# Tuning a minibinder against a Porphyromonas porin

Our target is a porin family protein from Porphyromonas, or possibly one domain of it. The binding site is a largely hydrophobic surface formed by neighbouring beta strands.

Here is the target: MKKIYLVAMLLCTGGSLVAQQKGDVSVGANVAFQTSGSHIGVGAKARYGLTDRIRLDAGLTYFLPKSSVSSLEFALNAHYLFPLRDSKVTLYPLAGLGYYRAISSGGVSAGNFLFDFGGGASYRLSEGLSVGAEAKYLLLRGFNSPQLSVNAMFNL

And here is our starting minibinder, 73 residues long: PPYPGETEEERRLRIARKLRSNAREATEGAEEFERYVRENPGTPLAYISAAIAFVLRGSAVVFTRLAEQLENA

This is the structural model for those sequences.
């Protein structure tokens, strides 16, 4: 009886072994849906654990051409990690800054800085692999858009 | 990071093994999410699961190709 309880508690208190720790580095890929304009993008991410609870995320996403327009988004976000007790799930509010550049097929481009905020959830599939989903609201000058995305992140 | 006494070739092969392990884990994960989609068609979680499986399979392809490049260098 106590052995099972102790093992369960060790697994539960071992959340730091399941969750990110200070100094951890991960890389991954994402697919994003820019809801304004129904634009699909693919991208890459790198994450760095600044502390045991604060994670930096740098992402570069290319939104595939639609109506002769494609775009590129660079974003740097901070995550605050809330690992759920007794779970492989981590919830994280996020906020950040970035740059969004729209490019027409004729070579004309326009870009602007952005601010974003939102949240995400991640699920640890294995020691070195997590998957996640994010919803964030992008604030561009004269343009606001919710964005949904999913990702897979691999610990280095 | 490089280990003491490790040659460049040994380092490339070590990294290649890690990449292949990542690809295997991604493929196995994708299969789980794809099963969820088959068992729960048309739900919001099924669409999310399909998108996650797509990212996982894409990652597996990339890691496998990178591993092959390192092994053949």
């Amino acid at each position: 009886m106590k052995k099972i309880y102790l093992v369960a508690m060790l697994l539960c208190t071992g959340g730091s072994l399941v969750a990110q720790q200070k100094g951890d580095v991960s890389v991954g890929a994402n697919v994003a849906f820019q809801t304004s304009g129904s634009h699909i993008g693919v991208g890459a991410k790198a994450r760095y654990g600044l502390t045991d609870r604060i994670r930096l995320d740098a992402g570069l996403t290319y939104f595939l051409p639609k109506s002769s327009v494609s775009s590129l988004e660079f974003a740097l976000n901070a995550h605050y990690l809330f690992p759920l007790r007794d779970s492989k799930v981590t919830l994280y509010p996020l906020a950040g800054l970035g740059y969004y550049r729209a490019i027409s097929s004729g070579g004309v481009s326009a870009g602007n800085f952005l601010f974003d905020f939102g949240g995400g959830a991640s699920y640890r599939l294995s020691e070195g692999l997590s998957v996640g989903a994010e919803a964030k609201y992008l604030l561009l000058r004269g343009f606001n858009s919710p964005q949904l995305s999913v990702n897979a992140m691999f610990n280095l | 990071p490089p280990y003491p006494g490790e040659t460049e070739e040994e380092r490339r092969l070590r990294i290649a093994r890690k990449l292949r392990s990542n690809a295997r884990e991604a493929t196995e994960g994708a299969e789980e999410f794809e099963r969820y989609v088959r068992e729960n068609p048309g739900t919001p979680l099924a669409y999310i699961s399909a998108a996650i499986a797509f990212v996982l399979r894409g990652s597996a392809v990339v890691f496998t190709r990178l591993a092959e490049q390192l092994e053949n260098a």

Nothing here is measured in an experiment; the structures and binding effects are all computed predictions.

The binder lays two helices across the strands. Helix 1 brings Asn22, Glu25, Ala26 and Phe33 to the surface, and helix 2 brings Ala51, Ile52, Phe54, Val55, Leu56, Ser59 and Phe63. A script chooses substitutions in the binder, and each mutant is built from, and compared with, the best design so far, which we call the baseline.

## N22H and A51L

Taken together, N22H and A51L appear neutral for predicted binding. On helix 1, His22 keeps asparagine's contact with target Phe154, reaches target Gly128, and hydrogen-bonds to the backbone of target Asn155. On helix 2, Leu51 only grazes target Val150, where alanine sat snugly. Binder Lys18 picks up target Leu156, while binder Val55 loses target Asn151. Gains and losses may cancel, and we keep the starting design.

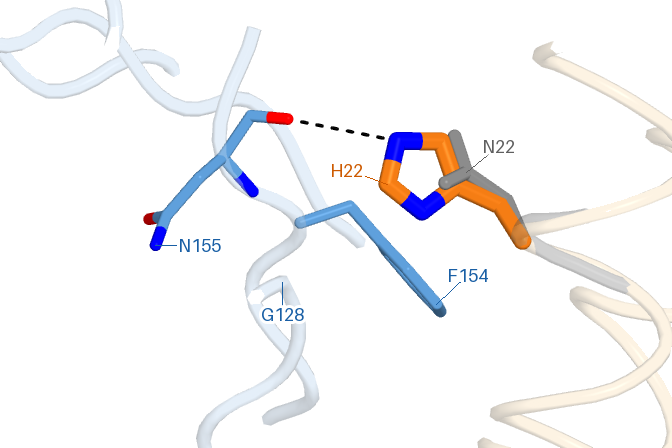
N22H near target Gly128, Phe154 and Asn155, with the old binder laid onto the new pose, the old side chain gray, the new one orange and target residues blue. Each close-up shows one of several predicted models, with close polar atoms joined by dashes; a bond that most other predictions lack is treated as absent in the text.

## F63E

When introduced into this binder, F63E has essentially no predicted effect on binding. Glutamate rests against target Phe154 from helix 2, as phenylalanine did, perhaps using its hydrocarbon stem. An aromatic ring seems optional here. The baseline stays.

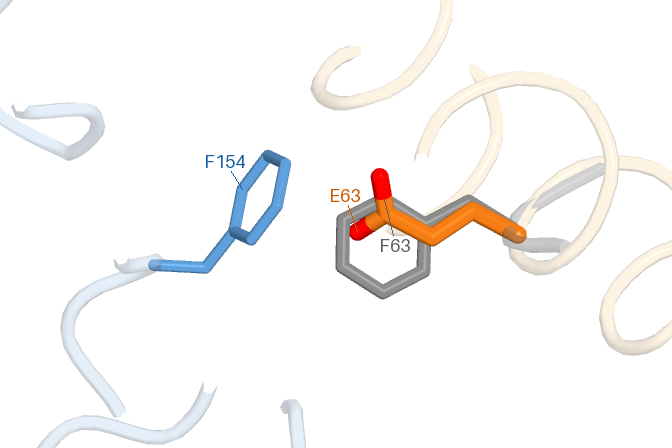
F63E beside target Phe154.

## A50S

In this binder, A50S is not expected to alter binding. Neither alanine nor serine makes a lasting target contact from this spot on helix 2, which is probably why the added hydroxyl matters little. We keep alanine.

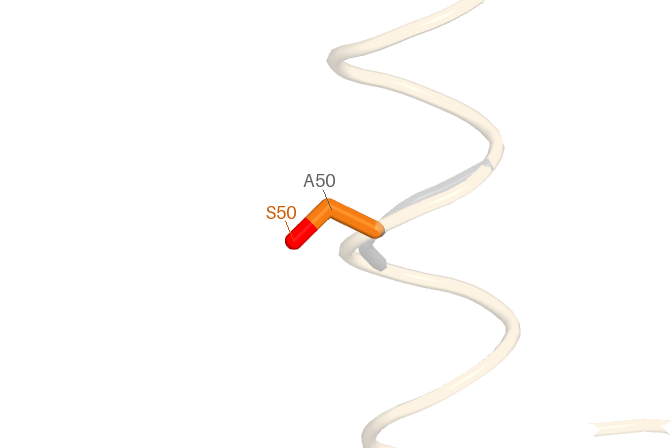
A50S, with the old binder laid onto the new pose and no target residue close enough to draw.

## A26L and I52V

With A26L and I52V, the binder is predicted to underperform the baseline by a wide margin. Before, Ala26 on helix 1 sits against target Phe154, and Ile52 on helix 2 against target Val131 and Val150. The mutant cannot be placed reliably, so we have no new contacts to read. Leucine might crowd a space that suits alanine, but this pair alone cannot tell us. We discard both.

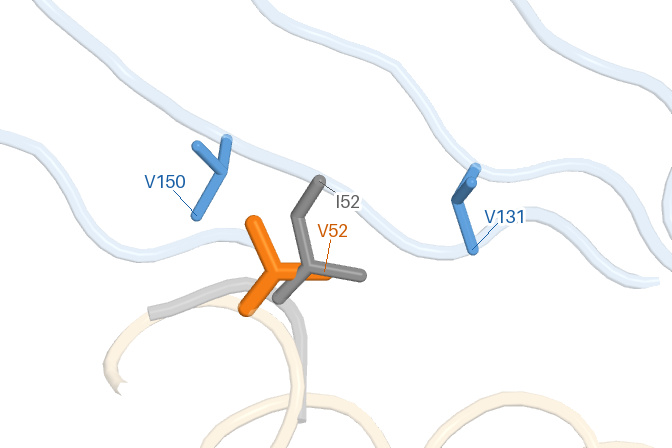
I52V laid onto the earlier pose, near target Val131 and Val150.

## L56Y

The L56Y mutant is predicted to engage the target far less strongly than the baseline does. Leu56, on helix 2, nestles among target Leu129, Val131 and Ala152, whereas tyrosine leaves the docking uncertain. Its large ring and polar hydroxyl probably fit this aliphatic patch poorly. Leucine stays.

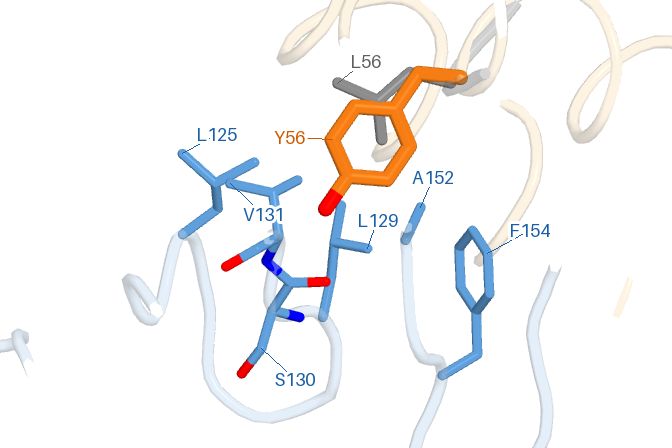
L56Y laid onto the earlier pose, among target residues including Leu129, Val131 and Ala152.

## N22W and F63Y

As a pair, N22W and F63Y appear binding-neutral in the prediction. Where Asn22 met only target Phe154, the broad ring of Trp22 also reaches target Val27, Asn155 and Leu156. Tyr63 preserves the contact with target Phe154, and binder Val55 loses target Asn151. A wider footprint does not guarantee a better design, and the baseline stands.

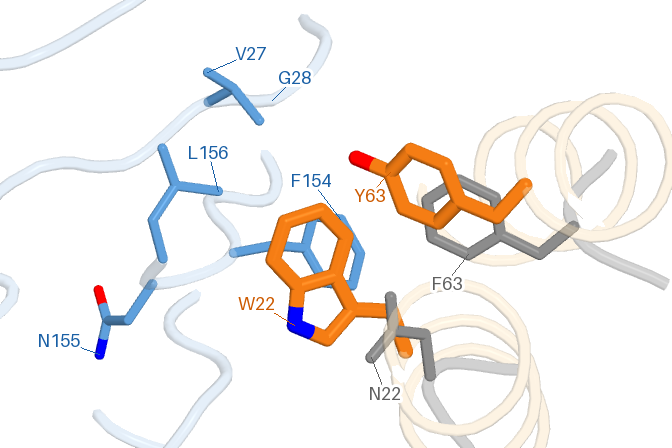
N22W and F63Y with target Val27, Gly28, Phe154, Asn155 and Leu156.

## I48V and S59N

When introduced together, I48V and S59N severely impair predicted binding. Both lie on helix 2, where Ile48 skims target Val150 and Ser59 lies against target Phe154. The mutant has no dependable bound arrangement. Asparagine may be too large for serine's place, though we cannot separate the substitutions. Neither is kept.

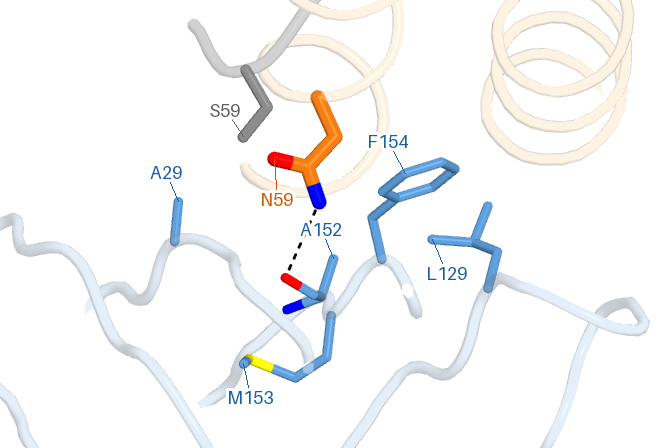
S59N with target Ala29, Leu129, Ala152, Met153 and Phe154.

## I52V and F63L

In this binder, I52V and F63L leave computed binding about the same. Val52 retains target Val131 and Val150, and Leu63 retains target Phe154, so smaller hydrophobic side chains seem adequate. Since valine is tolerated here, suspicion for the earlier loss falls on A26L. The baseline is unchanged.

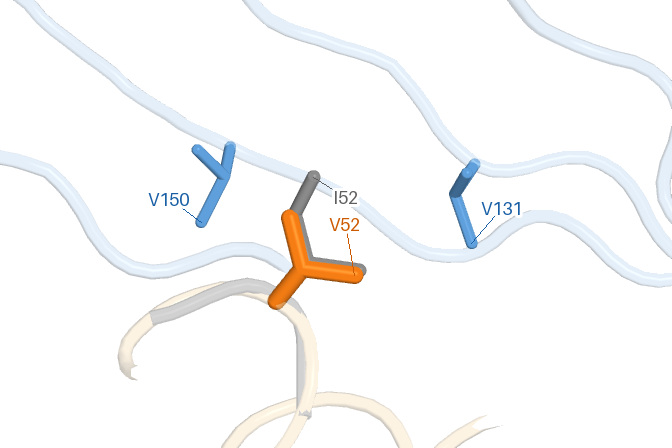
I52V against target Val131 and Val150.

## E25Q

With E25Q, the binder is predicted to perform like the baseline. Glu25 on helix 1 hydrogen-bonds to target Ser126; glutamine keeps that bond and also leans against the serine. The interaction apparently needs no negative charge. We stay with glutamate.

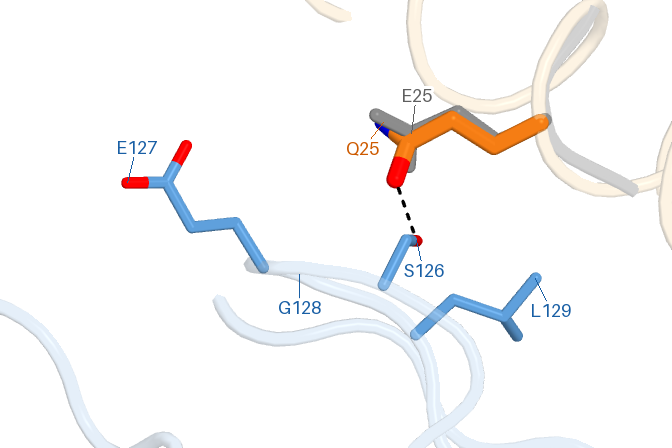
E25Q near target Ser126, Glu127, Gly128 and Leu129.

## N22S and F63G

The mutant carrying N22S and F63G is expected to engage the target less strongly than the baseline does. Both original side chains touch target Phe154, and the mutant's placement is unclear. Shrinking both may uncover that ring, and glycine may also loosen helix 2. We drop the pair.

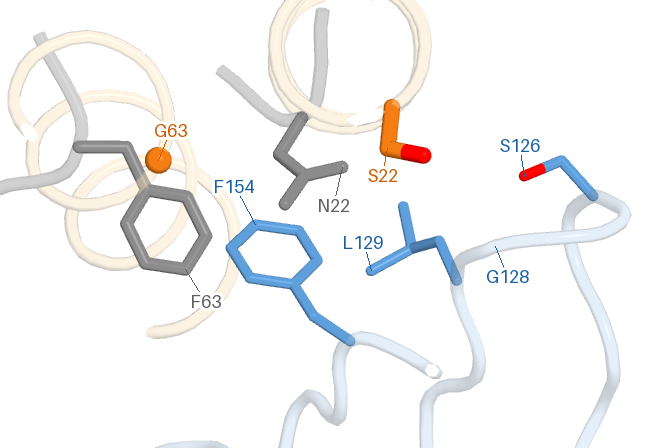
N22S and F63G with target Ser126, Gly128, Leu129 and Phe154.

## E32R

Taken on its own, E32R is predicted to favor binding. Glu32 on helix 1 just brushes target Leu125, and arginine brushes target Tyr123 as well. Such light contacts hardly explain the gain, although the longer reach or reversed charge could contribute. This mutant becomes our baseline.

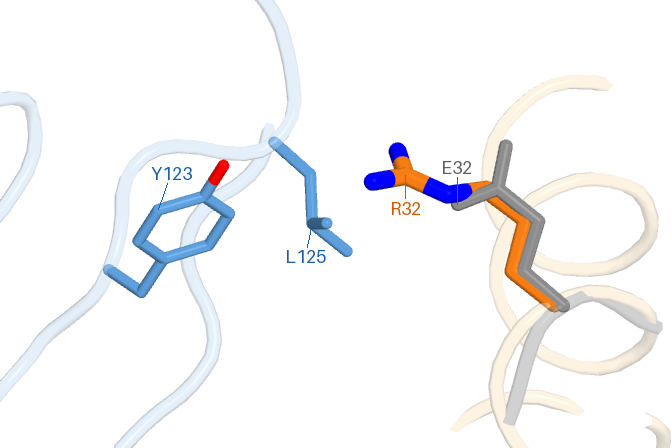
E32R near target Tyr123 and Leu125, with the old binder laid onto the new pose.

## R11K and R32V

When introduced into this baseline, R11K and R32V impair modelled binding. Position 11 on helix 1 has no persistent target contact with either side chain. Val32 loses arginine's light touch on target Tyr123 and Leu125, and valine is less comfortable in a helix. That makes R32V the likelier cause, though it is not isolated. Both arginines stay.

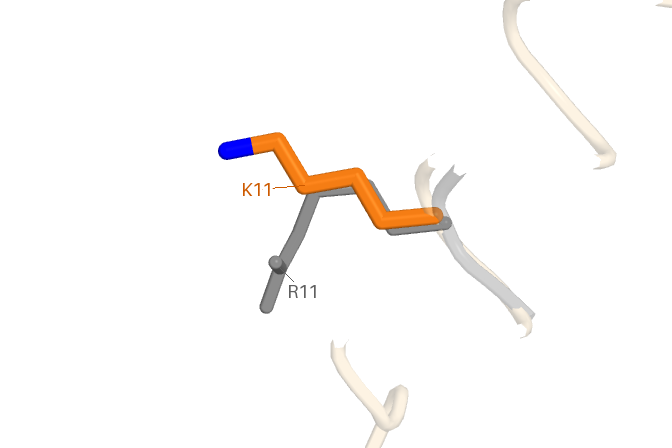
R11K, with the old binder laid onto the new pose and no target residue within drawing range.

## P2E and L56M

In this binder, P2E and L56M sharply reduce predicted binding. Position 2, in a loop, has no regular target contact before or after. Met56 keeps target Val131 but trades target Leu129 and Ala152 for Leu125, and binder Phe33 loses target Val131. This points to L56M, and suggests that leucine's branched shape matters as well as its hydrophobicity. We keep neither.

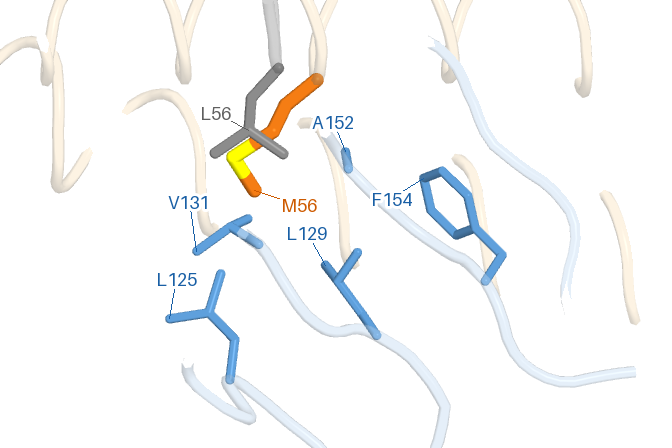
L56M among target Leu125, Leu129, Val131, Ala152 and Phe154.

## N22E and F54Y

With N22E and F54Y, the binder falls far below the baseline in predicted binding. Asn22 normally meets target Phe154, and Phe54 on helix 2 meets target Val31; the mutant gives no trustworthy complex. A charge or a hydroxyl beside these nonpolar partners could be costly, and either might be responsible. The baseline holds.

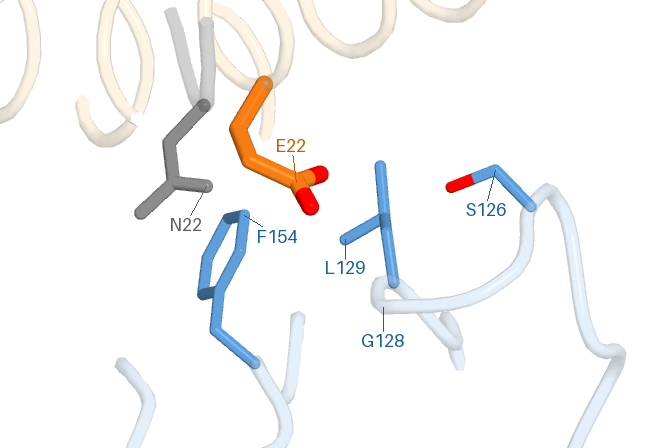
N22E near target Ser126, Gly128, Leu129 and Phe154.

## K18E and F63V

The mutant with K18E and F63V is computed to engage the target much less strongly than the baseline does. Beforehand, Lys18 on helix 1 grazes target Asn155 and Phe63 contacts target Phe154; afterwards, the binder's position is unresolved. The charge reversal may hurt, or the short, beta-branched valine may suit helix 2 poorly. Both are set aside.

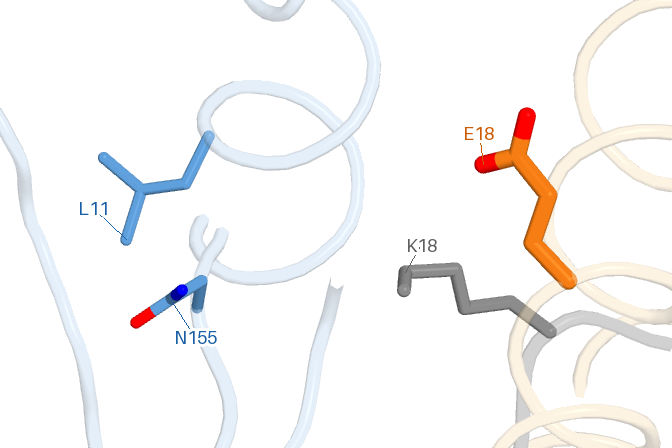
K18E with target Leu11 and Asn155.

## L56K

Taken on its own, L56K appears to disfavor binding strongly in the prediction. No reliable docking emerges, plausibly because lysine would bury a charge where leucine meets target Leu129, Val131 and Ala152. Together with tyrosine and methionine, this suggests a site selective for both shape and chemistry. Leucine remains.

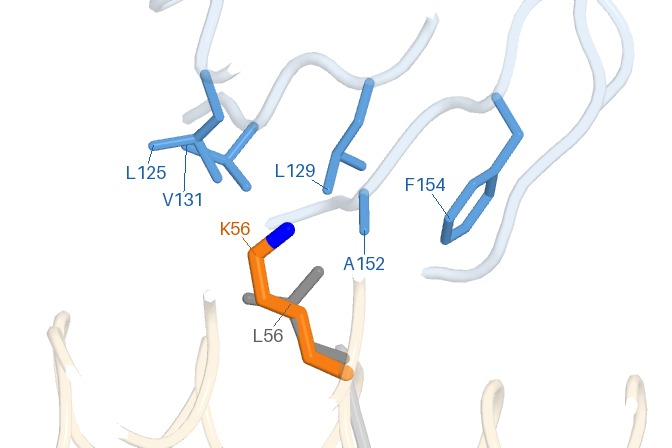
L56K laid onto the earlier pose, among target residues including Leu129, Val131 and Ala152.

## N22W and F63L

When introduced into this binder, N22W and F63L improve predicted binding. Trp22 adds target Leu156 to the existing contact with target Phe154, Leu63 stays against that same ring, and the binder shifts on the target. Each substitution has already appeared in a neutral pair. Perhaps a larger residue at 22 works well with a smaller one at 63, but binder Arg32 is now present too, so we cannot assign credit. Both enter the baseline.

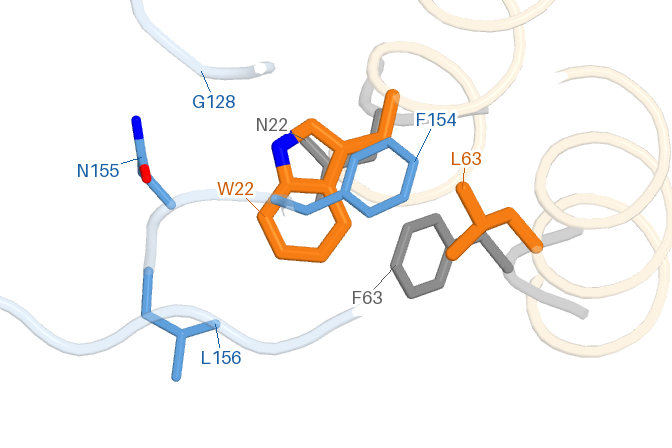
N22W and F63L with target Gly128, Phe154, Asn155 and Leu156.

## P1N and W22F

In this binder, P1N and W22F boost predicted binding. Neither proline nor asparagine at the binder's N-terminus holds a target contact. Phe22 gives up target Leu156 and keeps target Phe154. The smaller ring may fit more neatly, but the contacts do not explain the gain, and P1N may contribute. We carry both forward.

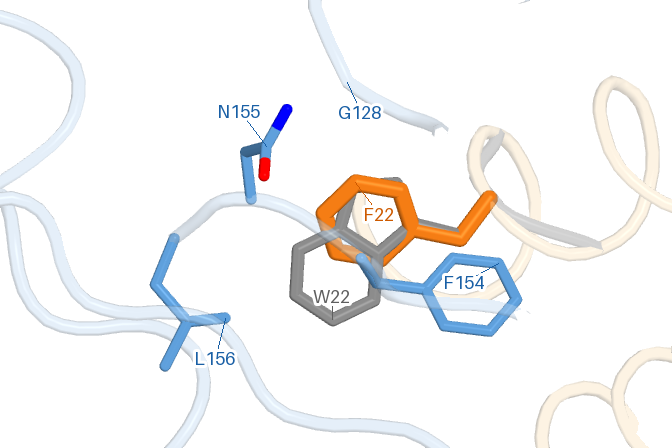
W22F near target Gly128, Phe154, Asn155 and Leu156, with the old binder laid onto the new pose.

## P1N, N22F, E32R and F63L together

These four substitutions give our best design overall. It is predicted to bind far better than the starting design, and its interface is modelled with confidence.

Here is its sequence: NPYPGETEEERRLRIARKLRSFAREATEGAERFERYVRENPGTPLAYISAAIAFVLRGSAVVLTRLAEQLENA

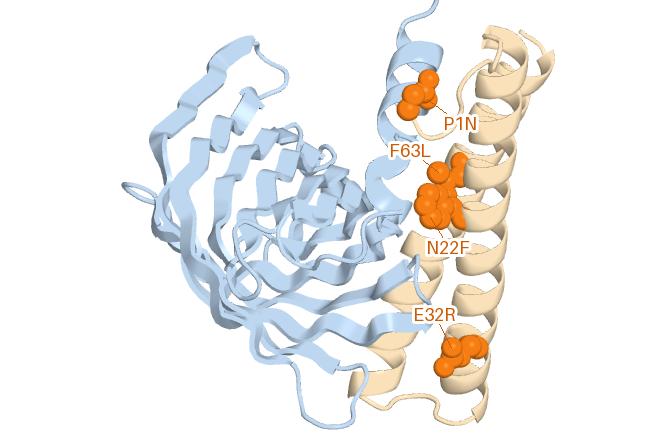
The whole final complex, with the target pale blue, the binder pale orange and the side chains that differ from the start as orange spheres.

So what does this target want? The predictions favor a hydrophobic face on binder helix 2: Ala51 and Ile52 over target Val150, Phe54 and Val55 over target Val31, and above all Leu56 among target Leu129, Val131 and Ala152. From helix 1, Phe33 extends that face, while glutamate or glutamine at 25 hydrogen-bonds to target Ser126. Arginine is favored at binder position 32, on the rim.

Around target Phe154, the predictions favor an aromatic residue at binder position 22, with phenylalanine in the best design, alongside leucine at the fairly tolerant position 63 and small side chains at 26 and 59.

They argue most clearly against a charge or a bulky polar ring at binder position 56. With less certainty, because these substitutions come in pairs, they also discourage methionine at 56, larger residues at 26 and 59, negative charge at 18 and 22, valine at 32, tyrosine at 54, and glycine or valine at 63.